Engineer: The target is a Group 1 truncated hemoglobin from Myxococcota, possibly one domain of the protein.

Target sequence: MVSRFEAIGGERALRAIIDDFVARMTSDAMIGFFFAKVDRARLAEKEYEHAADFLGAPDVRYTGRPLRAAHGPHRIFGGQFARRKEILRQVLIAHRVPEDVQRAWLEHVESLRAEVTSDPGSECR

Starting minibinder sequence: SEEEEKEARKIELLKGYIELLRYAIDIYENGPGPDFEADEDYFSPSNVSEEEILKMIKSIIELANQ

Computed backbone of the complex, before any changes:
Amino acid sequence: MVSRFEAIGGERALRAIIDDFVARMTSDAMIGFFFAKVDRARLAEKEYEHAADFLGAPDVRYTGRPLRAAHGPHRIFGGQFARRKEILRQVLIAHRVPEDVQRAWLEHVESLRAEVTSDPGSECR
Amino acid sequence: SEEEEKEARKIELLKGYIELLRYAIDIYENGPGPDFEADEDYFSPSNVSEEEILKMIKSIIELANQ
Repeated sequence: MVSRFEAIGGERALRAIIDDFVARMTSDAMIGFFFAKVDRARLAEKEYEHAADFLGAPDVRYTGRPLRAAHGPHRIFGGQFARRKEILRQVLIAHRVPEDVQRAWLEHVESLRAEVTSDPGSECR
Repeated sequence: SEEEEKEARKIELLKGYIELLRYAIDIYENGPGPDFEADEDYFSPSNVSEEEILKMIKSIIELANQ
């Protein structure tokens, strides 16, 4: 059984997906202003590493800050998270990512919401 | 059902878009503030223009009409 990373076409395919994702995200009417000062090449590298690790790519090291530390206590993160996830969904469709991989990827992203927010579902534990 | 799931996703997005619009209006009026420099990899907001506000409103309306 091949990894999800191999199933989508490996590094070249994933870089194309991530570059498109970053381009749409940074120019987006709803969230683009968050990224005005961001080094887009560095952003694309970190997004690639995070996705590649999830997809089972060999020898990928995530070199960015932990997601919880990187986002801090910014109050509108929920809205940004939702829009980023919708952009990702559209990118995966546009790049014809296999449907089972799309579902797994979006579920993985959704699981990160609690890690990078005020954890509304677990604040009473 | 698939239709109920699509509608639920639309409502969740609309809620998020409204939060973003409120935030963008605050930045338009008061500037981004110093706490927006938490991490250049993922979050580095800029000033927001009236044109950007109008585009956000258009996006909300388009989503609501889907």

Analyst: All structures and binding effects discussed here come from computer modelling, not measurement.

Engineer: The first candidate changes the binder by L20F and Y42W. L20, in helix 1, nestles among target M30, I31, F34, I76, G79 and Q80. Loop residue Y42 touches target L43 and L67 and hydrogen-bonds to Y62.

Analyst: The pair is predicted to impair binding, so the starting design remains our template. The binder cannot be placed reliably. Both side chains grow, and crowding is plausible, especially at the enclosed position 20, but neither mutation is isolated.

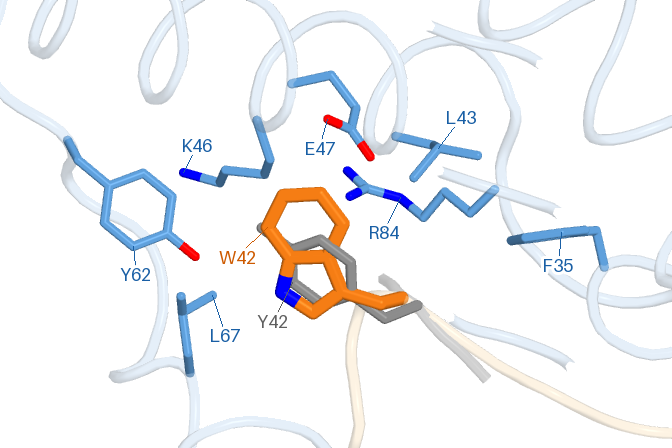
Y42W near target L43, Y62 and L67, with the old side chain gray, the new one orange and target residues blue. Dashes in these pictures mark polar contacts in a single prediction; the text follows the consensus of the predictions, so the two can differ.

Engineer: What about Y23K with D35Y? Y23, in helix 1, lies against target F33, F34 and I76, while loop residue D35 only grazes target H74.

Analyst: This candidate ranks lower and is dropped. Its binding arrangement is uncertain. A charged lysine would suit that hydrophobic patch poorly, though D35Y may contribute.

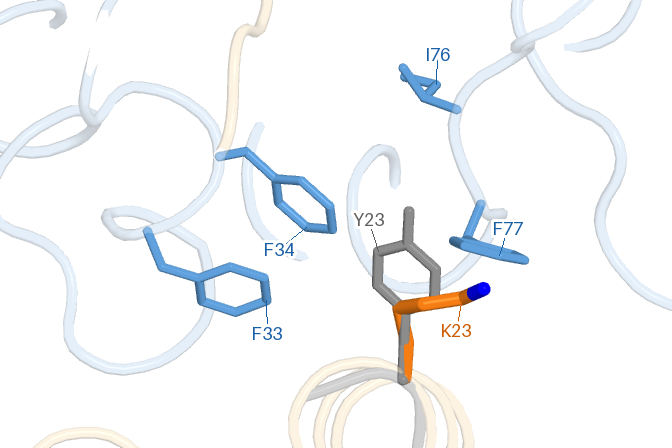
Y23K with target F33, F34, I76 and F77.

Engineer: And S44E? This loop serine touches target K37 and forms backbone-to-backbone hydrogen bonds with target F34, A36 and K37.

Analyst: It is predicted to be tolerated, and the template stays. Glutamate adds a salt bridge to K37 but keeps only the backbone bond to F34, and binder F43 loses contact with F34. The gain and losses may cancel.

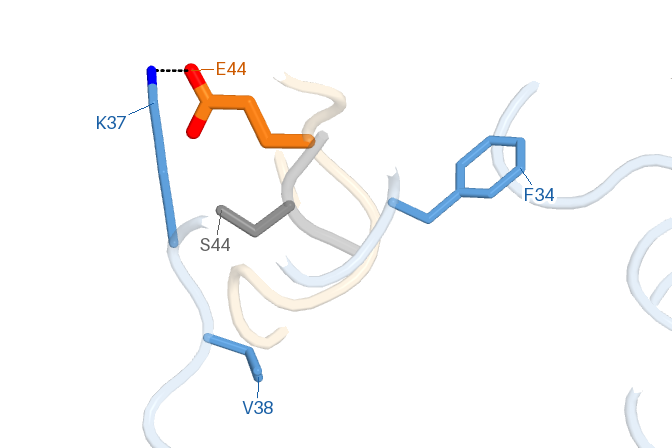
S44E beside target F34, K37 and V38.

Engineer: Next is L20S with Y23M, changing both helix 1 residues that meet target F34 and I76.

Analyst: That is a poorer predicted binder, so we leave it. No dependable placement emerges. Serine would remove much of leucine's nonpolar surface, a likely cost, but methionine's share is unknown.

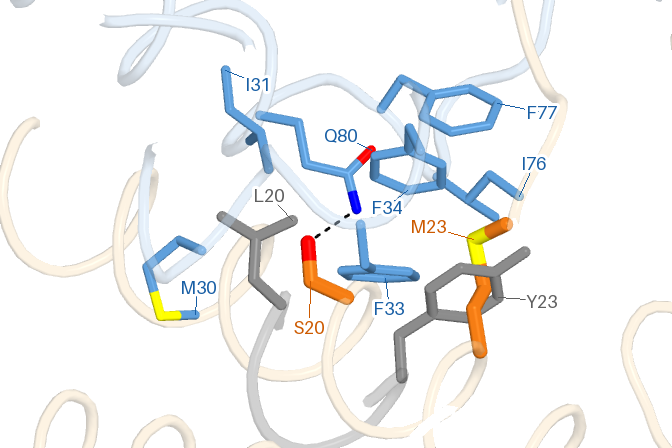
L20S and Y23M among target M30, I31, F33, F34 and I76.

Engineer: How does Y23S fare alone, replacing the ring against target F33, F34 and I76?

Analyst: The modelled interface deteriorates, and we keep tyrosine. Serine loses those contacts and just brushes target F77. This suggests position 23 needs enough nonpolar bulk to reach the patch.

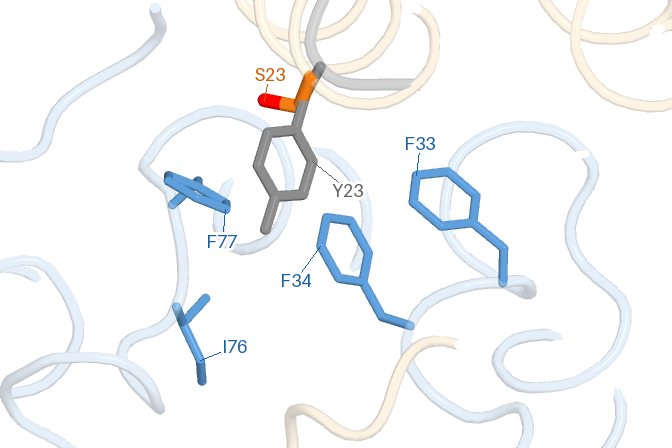
Y23S facing target F33, F34, I76 and F77.

Engineer: Now S59P, in helix 2, where serine rests against target M30.

Analyst: It ranks far lower and is discarded. The model finds no trustworthy position for the binder. Proline lacks the backbone NH needed for helical hydrogen bonding, so it may distort helix 2.

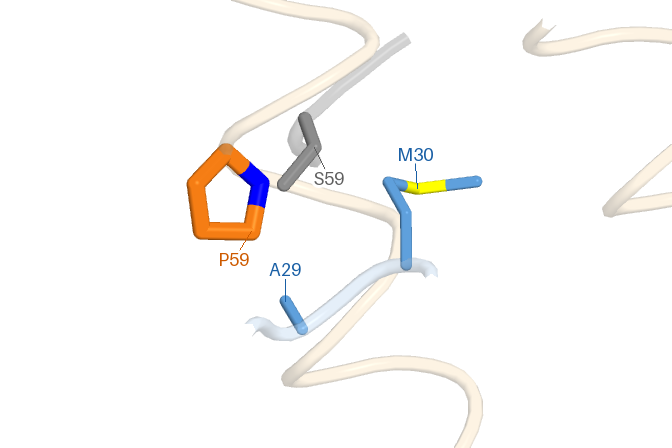
S59P near target A29 and M30, with the variant superimposed on the earlier design's pose.

Engineer: What does Y17D do? This helix 1 tyrosine contacts target M30 and R83 and hydrogen-bonds to the arginine.

Analyst: It is predicted to improve binding, and this candidate becomes the template. Aspartate retains the M30 contact and forms a salt bridge with R83. Binder R9 also gains contact with target R89, and binder E12 with target A82. Charge pairing probably suits R83 better, and the smaller side chain may let the helix settle closer.

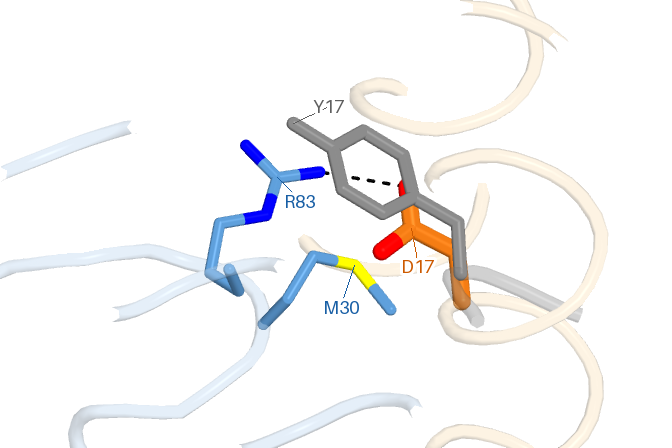
Y17D with target M30 and R83.

Engineer: From there, take A24D and I60L. A24 in helix 1 touches target F33, and I60 in helix 2 touches target M30.

Analyst: The modelled interface deteriorates sharply, so neither is kept. D24 still meets F33, L60 has no consistent target contact, and binder Y42 gains contact with target Y62. A carboxylate pressed against a phenyl ring is probably costly, but losing the M30 contact could matter too.

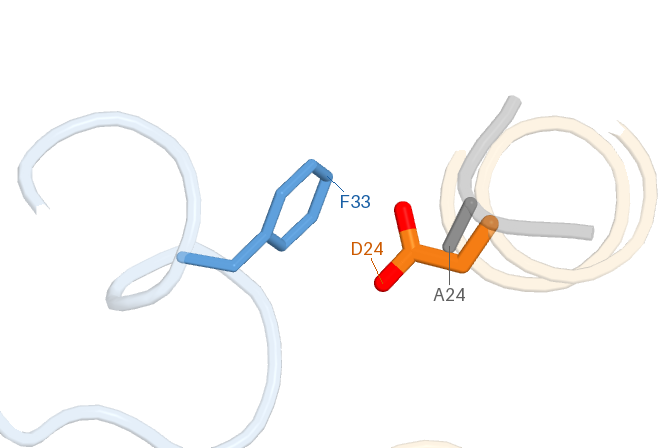
A24D next to target F33.

Engineer: What about S44D with S59P? On this template, S44 has a backbone hydrogen bond to target F34, and S59 touches target M30.

Analyst: The combination ranks lower and is set aside. D44 keeps the backbone bond and touches target K37, P59 still meets M30, and binder D41 gains a salt bridge to target R65. These contacts don't explain the decline. Given its earlier result alone, proline is the likelier cause.

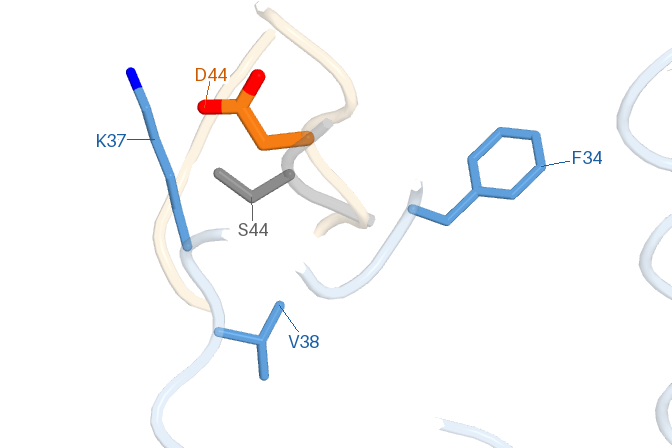
S44D near target F34, K37 and V38.

Engineer: Consider E40G and F43A, both in the loop. E40 skims target R65, while F43 contacts target F34, H71 and Q80.

Analyst: Predicted binding is essentially unchanged, as is our template. G40 lightly touches target V38, D39, R42 and L43, A43 meets V38, and binder D35 gains a salt bridge to target K37. The loop seems able to compensate for losing the ring.

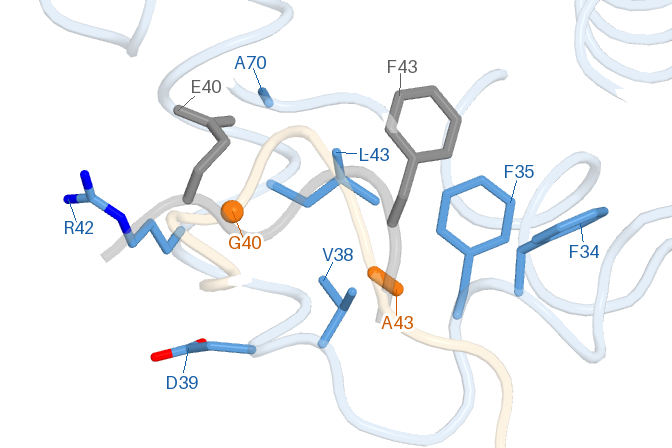
F43A and E40G near target F34, V38, D39, R42 and L43.

Engineer: Then D17L with E19T, in helix 1. D17 touches target M30 and pairs with R83. E19 lies against target F77 and hydrogen-bonds to the backbone of G78 and G79.

Analyst: Together they are predicted to be very damaging, and we keep the template. The binder's placement becomes unreliable. Leucine cannot form the salt bridge, and threonine may be too short to reach the glycines, so either could be responsible.

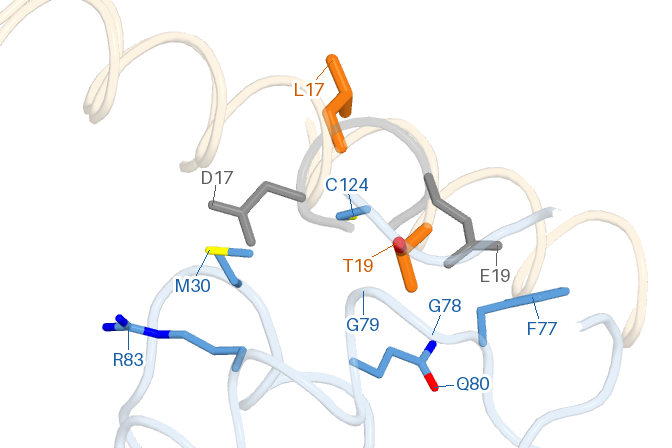
E19T and D17L with target M30, F77, G78, G79 and R83.

Engineer: How about E40A and S46P? Both loop residues make only glancing contact, E40 with target R65 and S46 with target F33, A36 and K37.

Analyst: The candidate ranks about level and is not adopted. A40 has no persistent partner, while P46 sits against F33 and A36. Proline appears easier to accommodate in this loop than in helix 2.

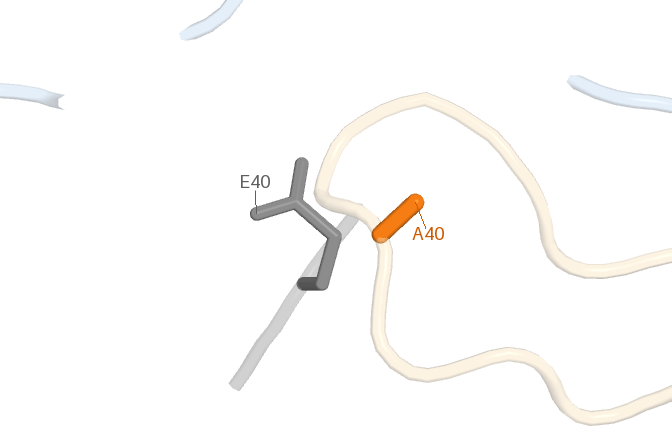
E40A, with the old binder superimposed on the new pose and no target residue near enough to draw.

Engineer: Next come Y23I and S46G. Y23 currently contacts target F33, F34 and F77, and S46 brushes target F33, A36 and K37.

Analyst: This is a better predicted binder, and both mutations enter the template. The binder shifts on the target. I23 meets F33, F34 and I76, while G46 keeps the same faint contacts. Binder L13 gains target R83, and binder F36 gains target F34. Isoleucine may supply the nonpolar bulk serine lacked in a more compact shape than tyrosine, but glycine's flexibility could also help.

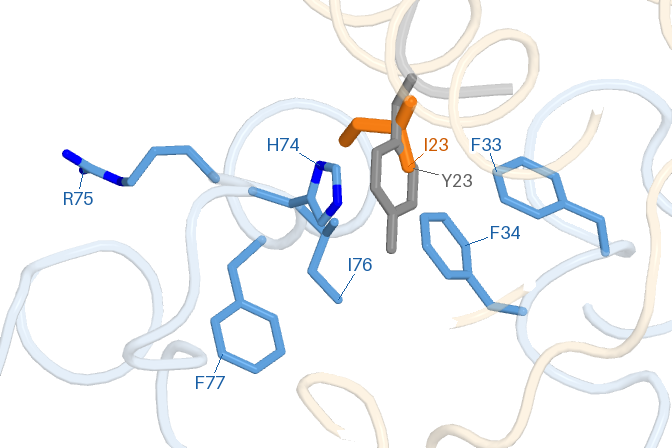
Y23I among target F33, F34, I76 and F77.

Engineer: And D41E? This loop aspartate touches target R42 and forms a salt bridge with it.

Analyst: It is predicted to be neutral, so aspartate stays. The longer glutamate contacts and pairs with target K46 instead, apparently an even trade of positive partners.

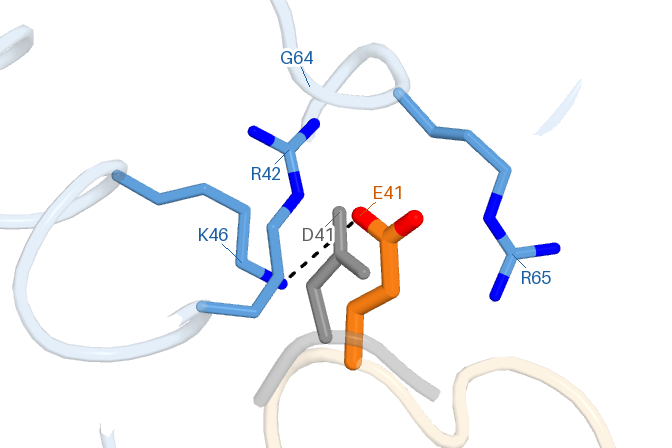
D41E near target R42 and K46.

Engineer: What happens with F43M and S44N? F43 now contacts target F34, L67 and Q80. S44 touches target K37 and has backbone hydrogen bonds with F34 and K37.

Analyst: The pair is predicted to be advantageous and is carried forward. M43 lies against target F34, I76 and F77, and N44 preserves serine's contacts, although binder P45 loses F34. Flexible methionine may fit this hydrophobic patch better, but its effect cannot be separated from asparagine's.

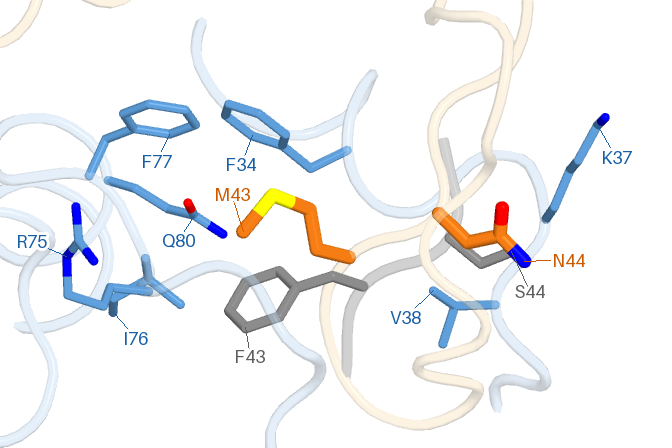
S44N and F43M with target F34, K37, I76 and F77.

Engineer: Now D17F with D41E. D17 touches target M30 and bridges to R83, and D41 pairs with target R42.

Analyst: This ranks lower, and the template stands. F17 touches M30 and R83 without a salt bridge. E41 keeps R42 and adds contact and a backbone hydrogen bond to target K46. Binder N44 and P45 gain target V38 and F34 respectively, but binder L13, E19 and Y42 lose target R83, F77 and L43. Since D41E was neutral on the previous template, replacing D17 is the likelier problem.

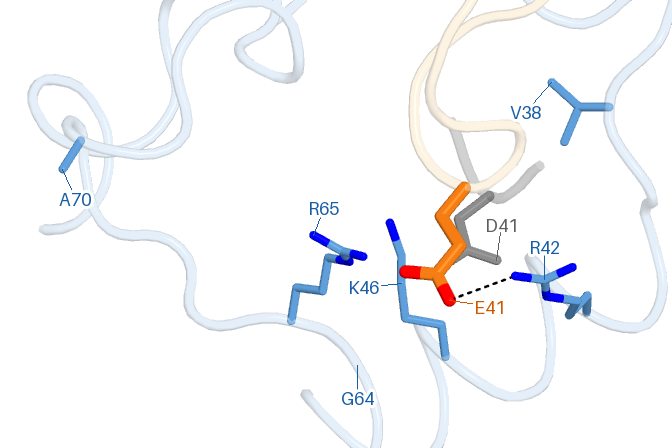
D41E with target V38, R42, K46 and R65.

Engineer: What about M43K and S59D? M43 sits against target F34, I76 and F77, and S59 against target M30.

Analyst: They are predicted to impair binding and are not kept. K43 moves to target H74 and R75, hydrogen-bonding to the R75 backbone, and D59 only grazes target A29. Binder N44 loses its backbone bonds. Binder D35 gains a salt bridge to target K37, P45 regains target F34, and G46 bonds to the backbone of target F33, evidently without compensating. Both new charges probably fit their formerly nonpolar surroundings poorly.

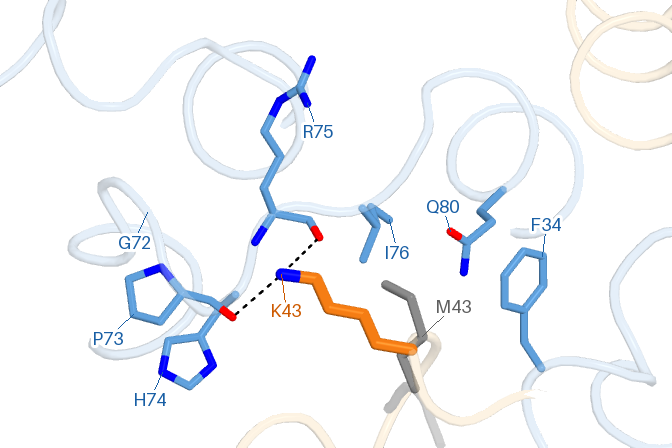
M43K near target F34, H74, R75 and I76.

Engineer: Which design is best overall?

Analyst: The template carrying Y17D, Y23I, F43M, S44N and S46G. It ranks far higher than the start, and its interface is predicted with confidence.

Its sequence: SEEEEKEARKIELLKGDIELLRIAIDIYENGPGPDFEADEDYMNPGNVSEEEILKMIKSIIELANQ

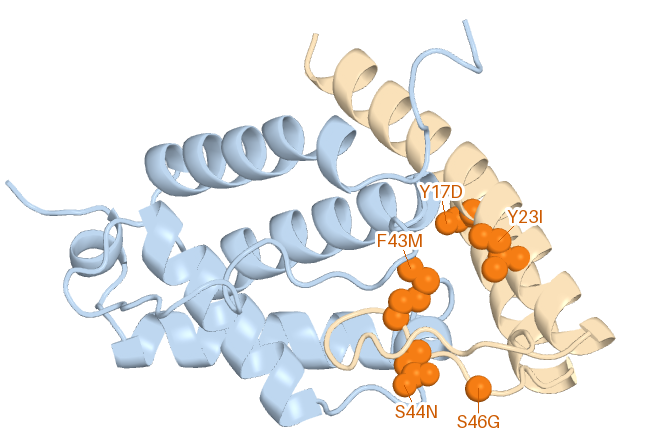
The whole final complex, with the target pale blue, the binder pale orange and side chains that differ from the start as orange spheres.

Engineer: So what does this target want from a binder?

Analyst: The predictions favor nonpolar coverage of target M30, I31, F33, F34, I76 and F77. Binder L20, I23, A24 and I27 provide it from helix 1, M43, P45 and V48 from the loop, and M56 and I60 from helix 2, beside the small S59. Medium-sized aliphatic side chains appear to suit positions 20 and 23, and flexible methionine suits 43, though most of that evidence comes from paired mutations.

Around this patch, they favor acidic residues with specific partners. Binder D17 with target R83 has the clearest support. In the final model, binder E12 also pairs with target R113, E40 and D41 with target R42, and E19 hydrogen-bonds to the target G79 backbone. Binder N44 joins target F34 and K37 through its backbone, so its side chain seems more adaptable, as do positions 40, 41 and 46.

The predictions disfavor proline at 59 and shrinking 23 to serine. Less directly, they argue against charges at 23, 24, 43 or 59, a much larger or smaller residue at 20, and a hydrophobic replacement for D17.